The binder covered a largely helical surface of a DUF393 domain-containing protein from Actinomycetes, where aromatic and aliphatic side chains were bordered by arginines. The design was a 70-residue minibinder with two helices. All structures and binding outcomes described here were computed, and none was measured experimentally.

Target sequence: MLHNLVDLVFDGQCGFCTRAAYAIKRLDRKARIRLHPAQRPGVHERFSLTEADTQEAAWAFTHDRSAAGAESINLVLDVTFGTRLFTQFYRLPGIRNLQDLAYTWVAQHRYLLRGTTPWCQSHPGDCHLGTQTAHCSL

Starting binder sequence: SEEEEEEEEELEEPLEALRFFFTFNFSLAYLVAESNDDDDNEEFKERILEAKDIMSEFMEDIFEEIRARR

The two are predicted to dock like this:
Amino acid sequence: MLHNLVDLVFDGQCGFCTRAAYAIKRLDRKARIRLHPAQRPGVHERFSLTEADTQEAAWAFTHDRSAAGAESINLVLDVTFGTRLFTQFYRLPGIRNLQDLAYTWVAQHRYLLRGTTPWCQSHPGDCHLGTQTAHCSL
Amino acid sequence: SEEEEEEEEELEEPLEALRFFFTFNFSLAYLVAESNDDDDNEEFKERILEAKDIMSEFMEDIFEEIRARR
């Protein structure tokens, strides 16, 4: 109860990932989910993530827990609904294995799946579009 | 040869498992709340049903794209 916020880190240049984030945010009646495109400056440092971490999976963080992939979605649902049921269900071996397999496949093919306008395209000021390689200003 | 398309079974089977288990998890949460229900769980159950609809819509969009690759 005291820490009813969850930070969801997702690929903001991925239209599918953006649609998934919007779908989850539609459940968030009490504004408990904070969405962070991985491309926002400082997100990797804030959550101690590498670019490989955020390219392989979405991540979710609460004050005392972190989760990636399918587990992150279940953690977000737990916080959103004020329960422990979704992460408890996820811990069942059959459920965990199948969710993990399906999530990994989706994450590996996410740019091939239909989505919506990528977050960074809809929210250009929220992503560091100036992180282009600044090798030479001419 | 390399022109062979990707196996559609390879694409659909993991997504079917994902859709089933999200739907199953929401249904299970509903049943747990109903089994131990008092009046305070009514909103929780309603939100679970809404969540099932939202996630089903999201998953159907994914399947629509997979089928459209043909």

Each variant carried one or more swaps in the binder, made on the best design so far and compared with it.

## Variant 1

Pro14Asn replaced a first-helix proline that lay against the target's Trp105. The resulting interface was plausibly more stable, and the swap was kept. Asn14 added contact with the target's Ala102, while binder Leu11 and Leu15 reached target Val106. Proline lacks a backbone amide hydrogen, so its removal may have let the helix settle better.

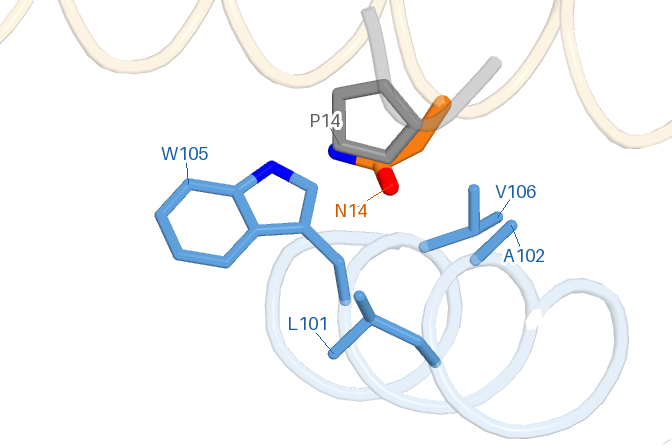
Pro14Asn beside target Ala102, Trp105 and Val106, with the old side chain gray, the new one orange and target residues blue. In every panel, a dashed line is a polar contact in that particular model; the description keeps to bonds found in a majority of the models.

## Variant 2

Phe58Trp enlarged a second-helix ring that rested on the target's Phe16, Arg19, Ala20 and Ala23. According to the structural model, binding decreased. Tryptophan kept all these neighbours except Ala23, and the binder's distant Leu11 lost contacts, suggesting that the larger ring disturbed how both helices sat.

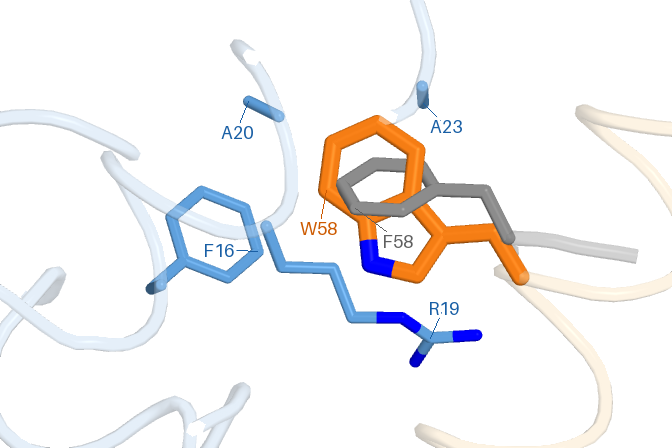
Phe58Trp with target Phe16, Arg19, Ala20 and Ala23.

## Variant 3

Glu57Tyr + Glu65Arg removed a salt bridge to the target's Arg26 and a hydrogen bond to the backbone of its Arg114. Affinity was estimated to be far lower, and the binder could not be placed reliably. Losing two negative charges and adding a positive one probably suited this arginine-rich edge poorly.

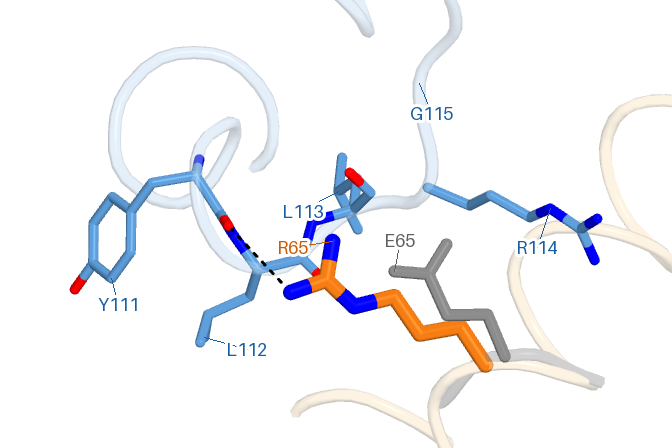
Glu65Arg with the target stretch from Tyr111 to Gly115.

## Variant 4

Asn14Pro + Asn25Ala changed residues touching the target's Ala102 and Trp105, and its Phe89, respectively. The pair was predicted to make an equivalent binder and was not kept. Ala25 met target Phe86 as well as Phe89, which binder Phe21 and Phe24 now also reached. A smaller residue at 25 may have offset the proline's return.

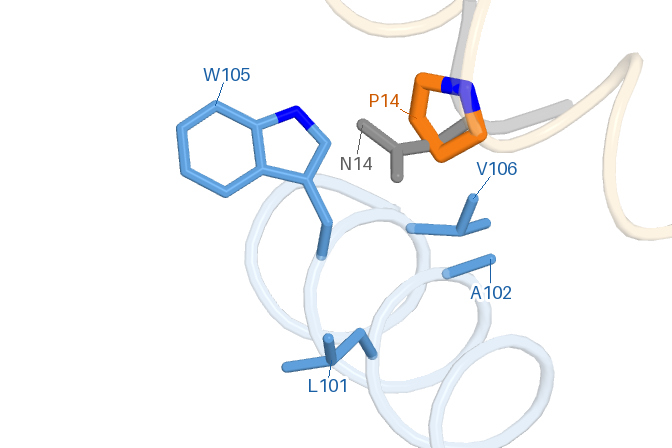
Asn14Pro with target Leu101, Ala102, Trp105 and Val106.

## Variant 5

Glu7Lys reversed a charge that only grazed the target's Trp105, His109 and Leu112. It produced essentially unaltered binding in the model and was set aside. Lysine was equally peripheral, which probably explained why the charge mattered little.

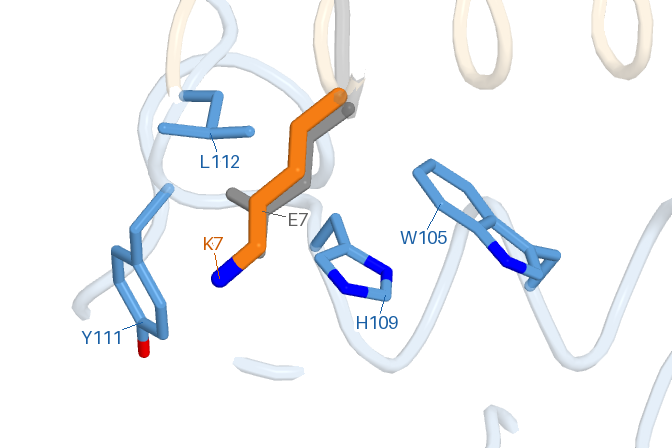
Glu7Lys near target Trp105, His109 and Leu112.

## Variant 6

Phe24Leu + Phe26Gly + Glu50Met + Ile66Thr altered residues that had met the target's Ile95, Leu77 and Phe86, Arg29, and Leu113, in that order. Predicted binding was far worse, with no dependable placement of the binder. Stripping away hydrophobic bulk along with the Arg29 salt bridge was the likely cause, though no swap was isolated.

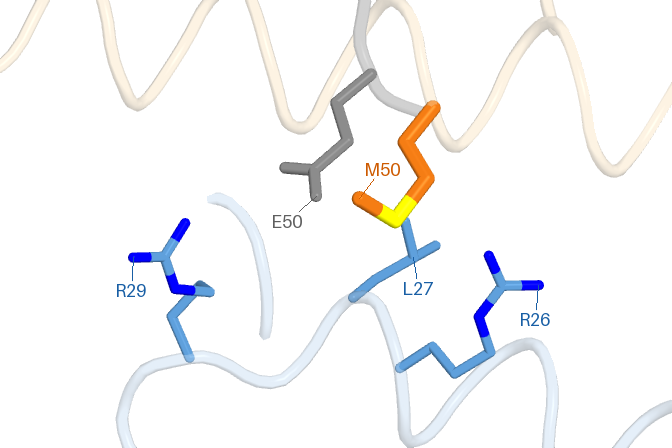
Glu50Met with target Arg26, Leu27 and Arg29.

## Variant 7

Leu11Thr + Leu28Lys replaced one leucine nestled among the target's Val106, Leu112 and Leu113 and another against its Phe89. The modelled interface was much less stable. Lys28 still reached Phe89, but Thr11 left its hydrophobic cluster and touched only target Trp105. The shorter, polar threonine was thus the likelier cause.

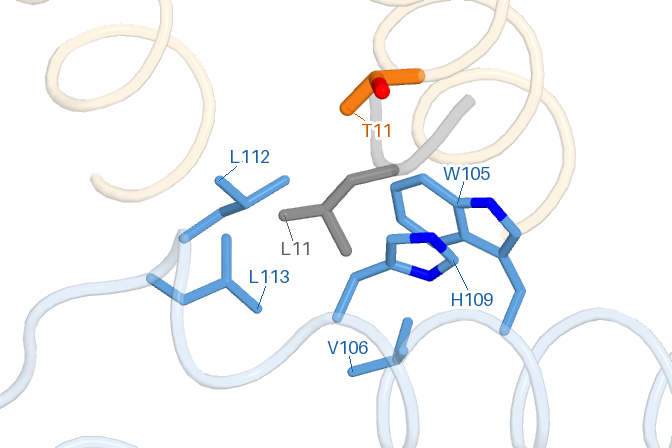
Leu11Thr with target Trp105, Val106, Leu112 and Leu113.

## Variant 8

Phe21Tyr + Phe26Tyr + Phe44Lys + Ala51Leu changed residues contacting the target's Leu98, Leu77 and Phe86, Phe81 and Thr83, and Leu27 and Phe81, respectively. The model indicated decreased binding. The binder shifted, and although Leu51 gained target Leu77 and Phe86, the other three new residues made little or no steady contact. Their polar groups may have fitted the nonpolar surface badly.

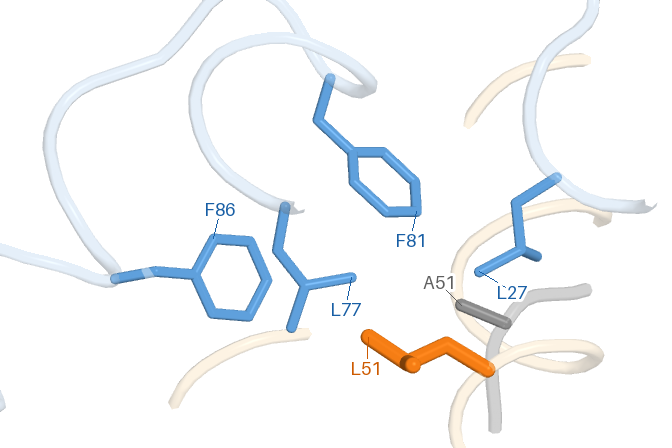
Ala51Leu with target Leu27, Leu77, Phe81 and Phe86.

## Variant 9

In Glu10Val + Phe26Tyr + Glu65Met + Arg69Phe, the first two original residues touched the target's Trp105 and its Leu77 and Phe86, while the others hydrogen-bonded to its backbone at Arg114 and Leu112. Estimated affinity was lower. The binder moved, Val10 lost Trp105 and Tyr26 lost Leu77. Met65 and Phe69 gathered around Trp105 instead, apparently without making up for the lost packing and hydrogen bonds.

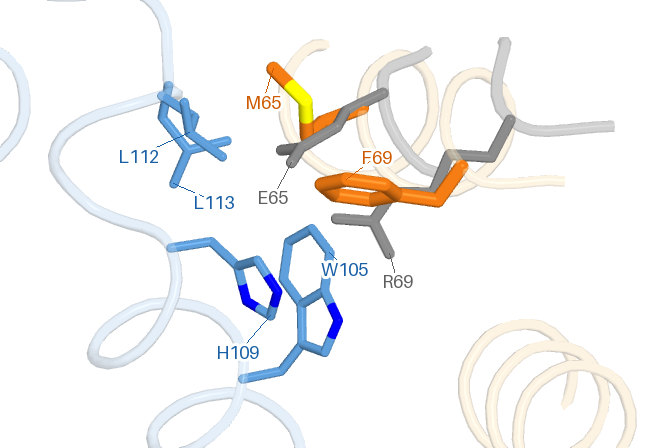
Glu65Met and Arg69Phe near target Trp105, His109, Leu112 and Leu113, with the old binder overlaid on the new pose.

## Variant 10

Asn14Phe + Leu15Ile + Phe21Leu + Phe58Val changed three first-helix residues along the target's Leu98, Ala102, Trp105 and Val106, and the ring beside its Phe16. Together they made a far poorer predicted binder. Leu21 added target Gln99, but Phe14 lost Ala102, Ile15 disengaged and Val58 retained only target Arg19. Valine was probably too small for that site, though the other swaps may have contributed.

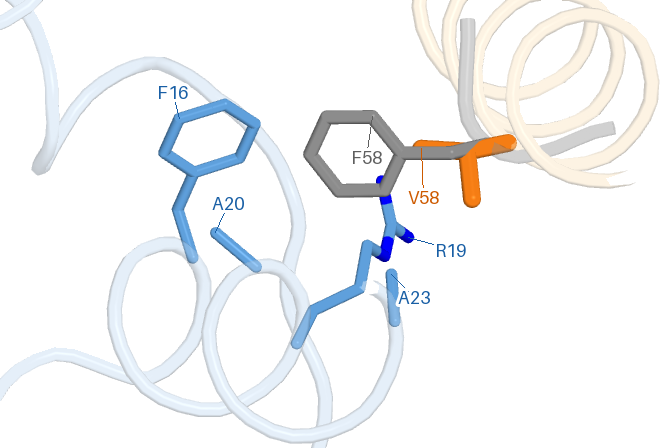
Phe58Val with target Phe16, Arg19, Ala20 and Ala23.

## Variant 11

Leu28Met exchanged a side chain resting on the target's Phe89. Computed binding was about the same, and leucine stayed. Methionine held the same contact, as might be expected of a nonpolar residue of similar size.

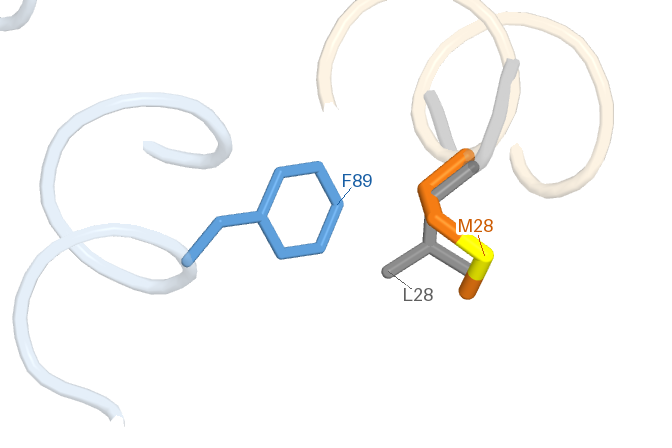
Leu28Met beside target Phe89.

## Variant 12

Asn25Trp put a large ring in place of an amide touching the target's Phe89. Under this swap, modelled binding was far worse. Trp25 still met Phe89, but binder Glu10, Leu11 and Asn14 lost contacts farther along the helix. The added bulk may have levered that helix out of position.

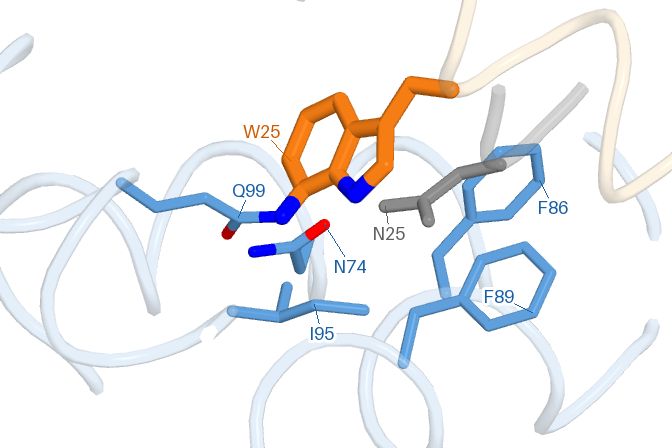
Asn25Trp with target Asn74, Phe86, Phe89, Ile95 and Gln99.

## Variant 13

Asn25Gly + Asp61Glu removed the side chain against the target's Phe89 and lengthened one that formed a salt bridge with its Arg19. The interface was plausibly more stable, and both swaps were carried forward. Glu61 preserved the bridge. Gly25 made scant contact itself, but binder Phe21 and Phe24 reached Phe89, as they had with alanine at 25. Closer approach of the helix was a reasonable explanation, although neither swap was tested alone.

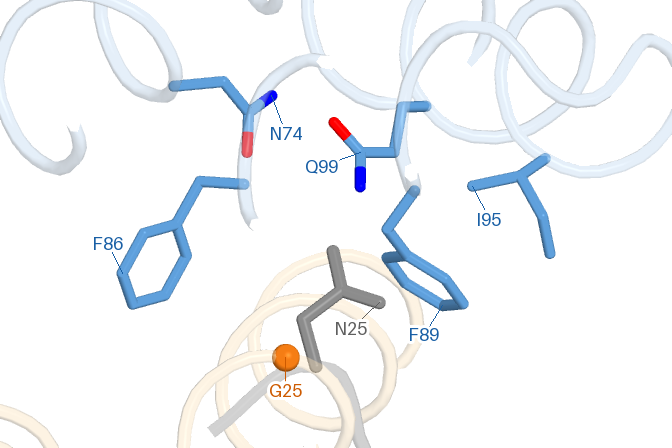
Asn25Gly with target Asn74, Phe86, Phe89, Ile95 and Gln99.

## Variant 14

Phe58Ile substituted a branched chain for the ring lying on the target's Phe16, Arg19, Ala20 and Ala23. According to the model, binding fell sharply, and no trustworthy arrangement emerged. Taken with the tryptophan and valine variants, this suggested a site suited to a flat ring of phenylalanine's size.

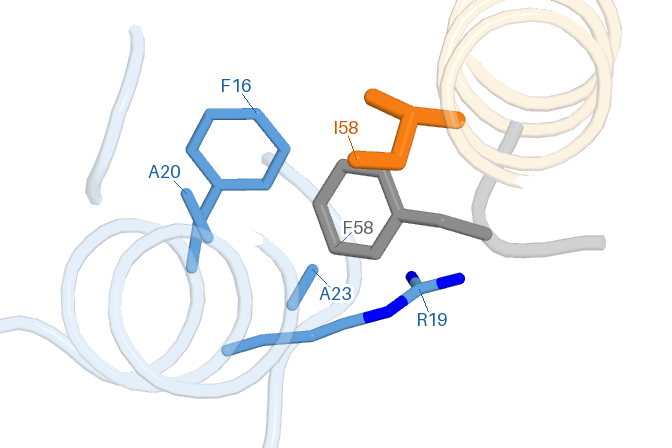
Phe58Ile with target Phe16, Arg19, Ala20 and Ala23.

## Variant 15

In Glu8Leu + Glu10Lys + Gly25Ala + Ile62Val, the original residues had skimmed the target's Leu112, touched Trp105, skimmed Phe86 and Phe89, and touched Phe16, respectively. Affinity was estimated to be much lower. The binder shifted, with Val62 moving to target Trp105 and Val106, Lys10 losing steady contact and binder Leu11 leaving Val106 and Leu112. The contacts did not reveal which swap drove the movement.

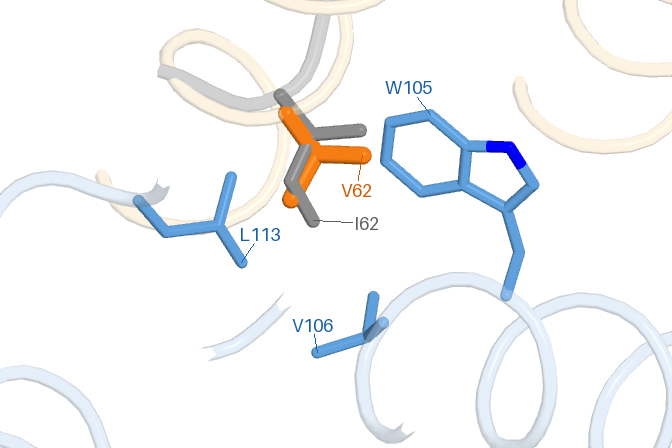
Ile62Val near target Trp105, Val106 and Leu113, with the old binder overlaid on the new pose.

## Variant 16

In Glu7Leu + Glu10Gln + Phe21Thr + Ile62Thr, Glu7 had by now hydrogen-bonded to the target's Tyr111, and Glu10 touched its Trp105. Phe21 lay on target Phe89, Ile95, Leu98 and Gln99, and Ile62 on target Phe16. The combination made a better predicted binder and was kept.

Leu7 and Gln10 both met Trp105. Thr21 retained Leu98 and hydrogen-bonded to Gln99, while Thr62 retained Phe16, added target Leu113 and hydrogen-bonded to target Arg19. Threonine's methyl and hydroxyl groups may have suited these mixed nonpolar and polar sites, but the credit could not be divided among the swaps.

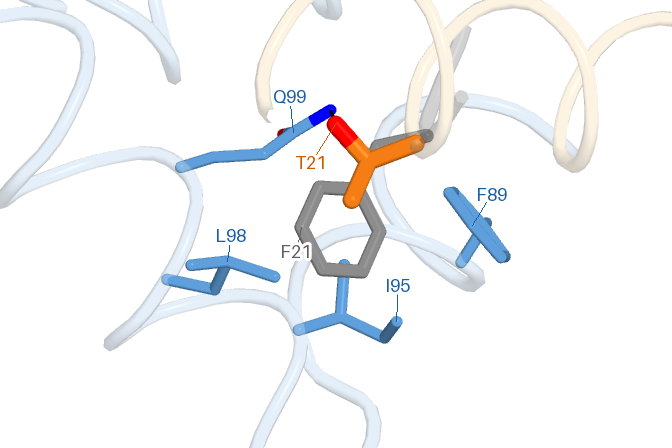
Phe21Thr with target Phe89, Ile95, Leu98 and Gln99.

## Variant 17

Asn14Gln + Leu28Arg + Ile48Val + Ala51Leu changed residues by the target's Ala102 and Trp105, Phe89, Phe81, and Leu27 and Phe81, respectively. The predicted result was weaker binding. Each position kept its partners and Leu51 added target Leu77 and Phe86, yet binder Phe22 lost target Asn74. Crowding by Leu51, also present in variant 8, was possible, but the contacts offered no clear explanation.

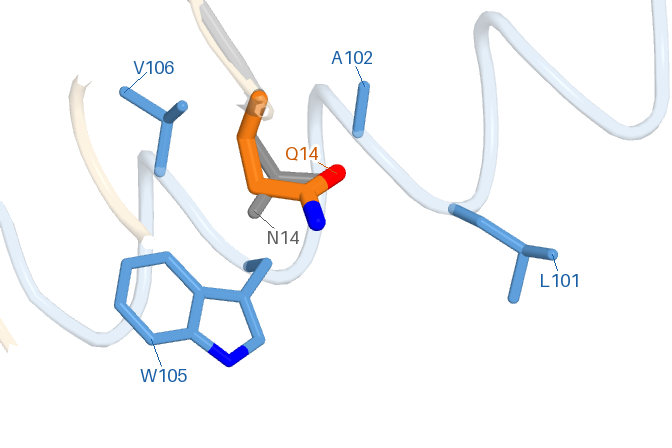
Asn14Gln with target Leu101, Ala102, Trp105 and Val106.

## The resulting design

The best design overall was variant 16, carrying Glu7Leu + Glu10Gln + Pro14Asn + Phe21Thr + Asn25Gly + Asp61Glu + Ile62Thr. It was predicted to bind far better than the starting design, with a confidently modelled interface.

Final binder sequence: SEEEEELEEQLEENLEALRFTFTFGFSLAYLVAESNDDDDNEEFKERILEAKDIMSEFMEETFEEIRARR

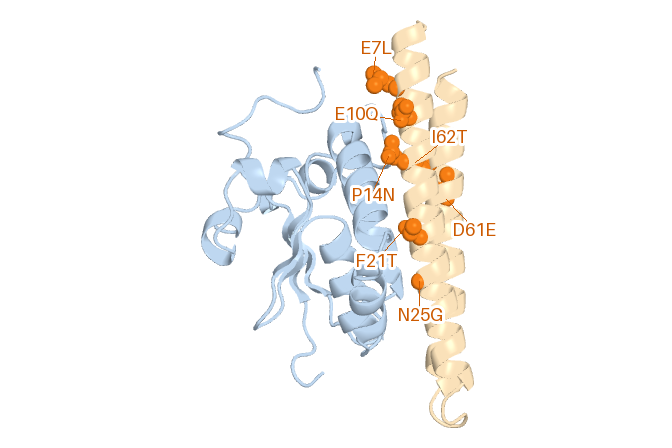
The final complex, with the target pale blue, the binder pale orange and side chains differing from the start shown as orange spheres.

## What the predictions favored

The clearest preference was for phenylalanine at binder position 58, against the target's Phe16, Arg19 and Ala20. The favored designs also kept binder Leu11 among target Val106, Leu112 and Leu113, and binder Phe22, Phe26 and Phe44 across the patch containing target Leu77, Phe81 and Phe86. Position 14 did better with asparagine than proline, position 25 appeared to need a small residue, and position 28 accepted leucine or methionine.

Around this core, the predictions favored acidic binder residues at 50, 57 and 61, facing target Arg29, Arg26 and Arg19, and hydrogen bonds from binder Glu65 and Arg69 to the target backbone. Threonines at 21 and 62 added polar contacts, though their support, like that for most of the acids, came from combined swaps.

The predictions argued against tryptophan at 25 or 58 and branched aliphatic residues at 58. Less directly, they disfavored polar replacements for the binder's Leu11, Phe26 and Phe44, leucine at 51, and removing the acids that faced the target's arginines.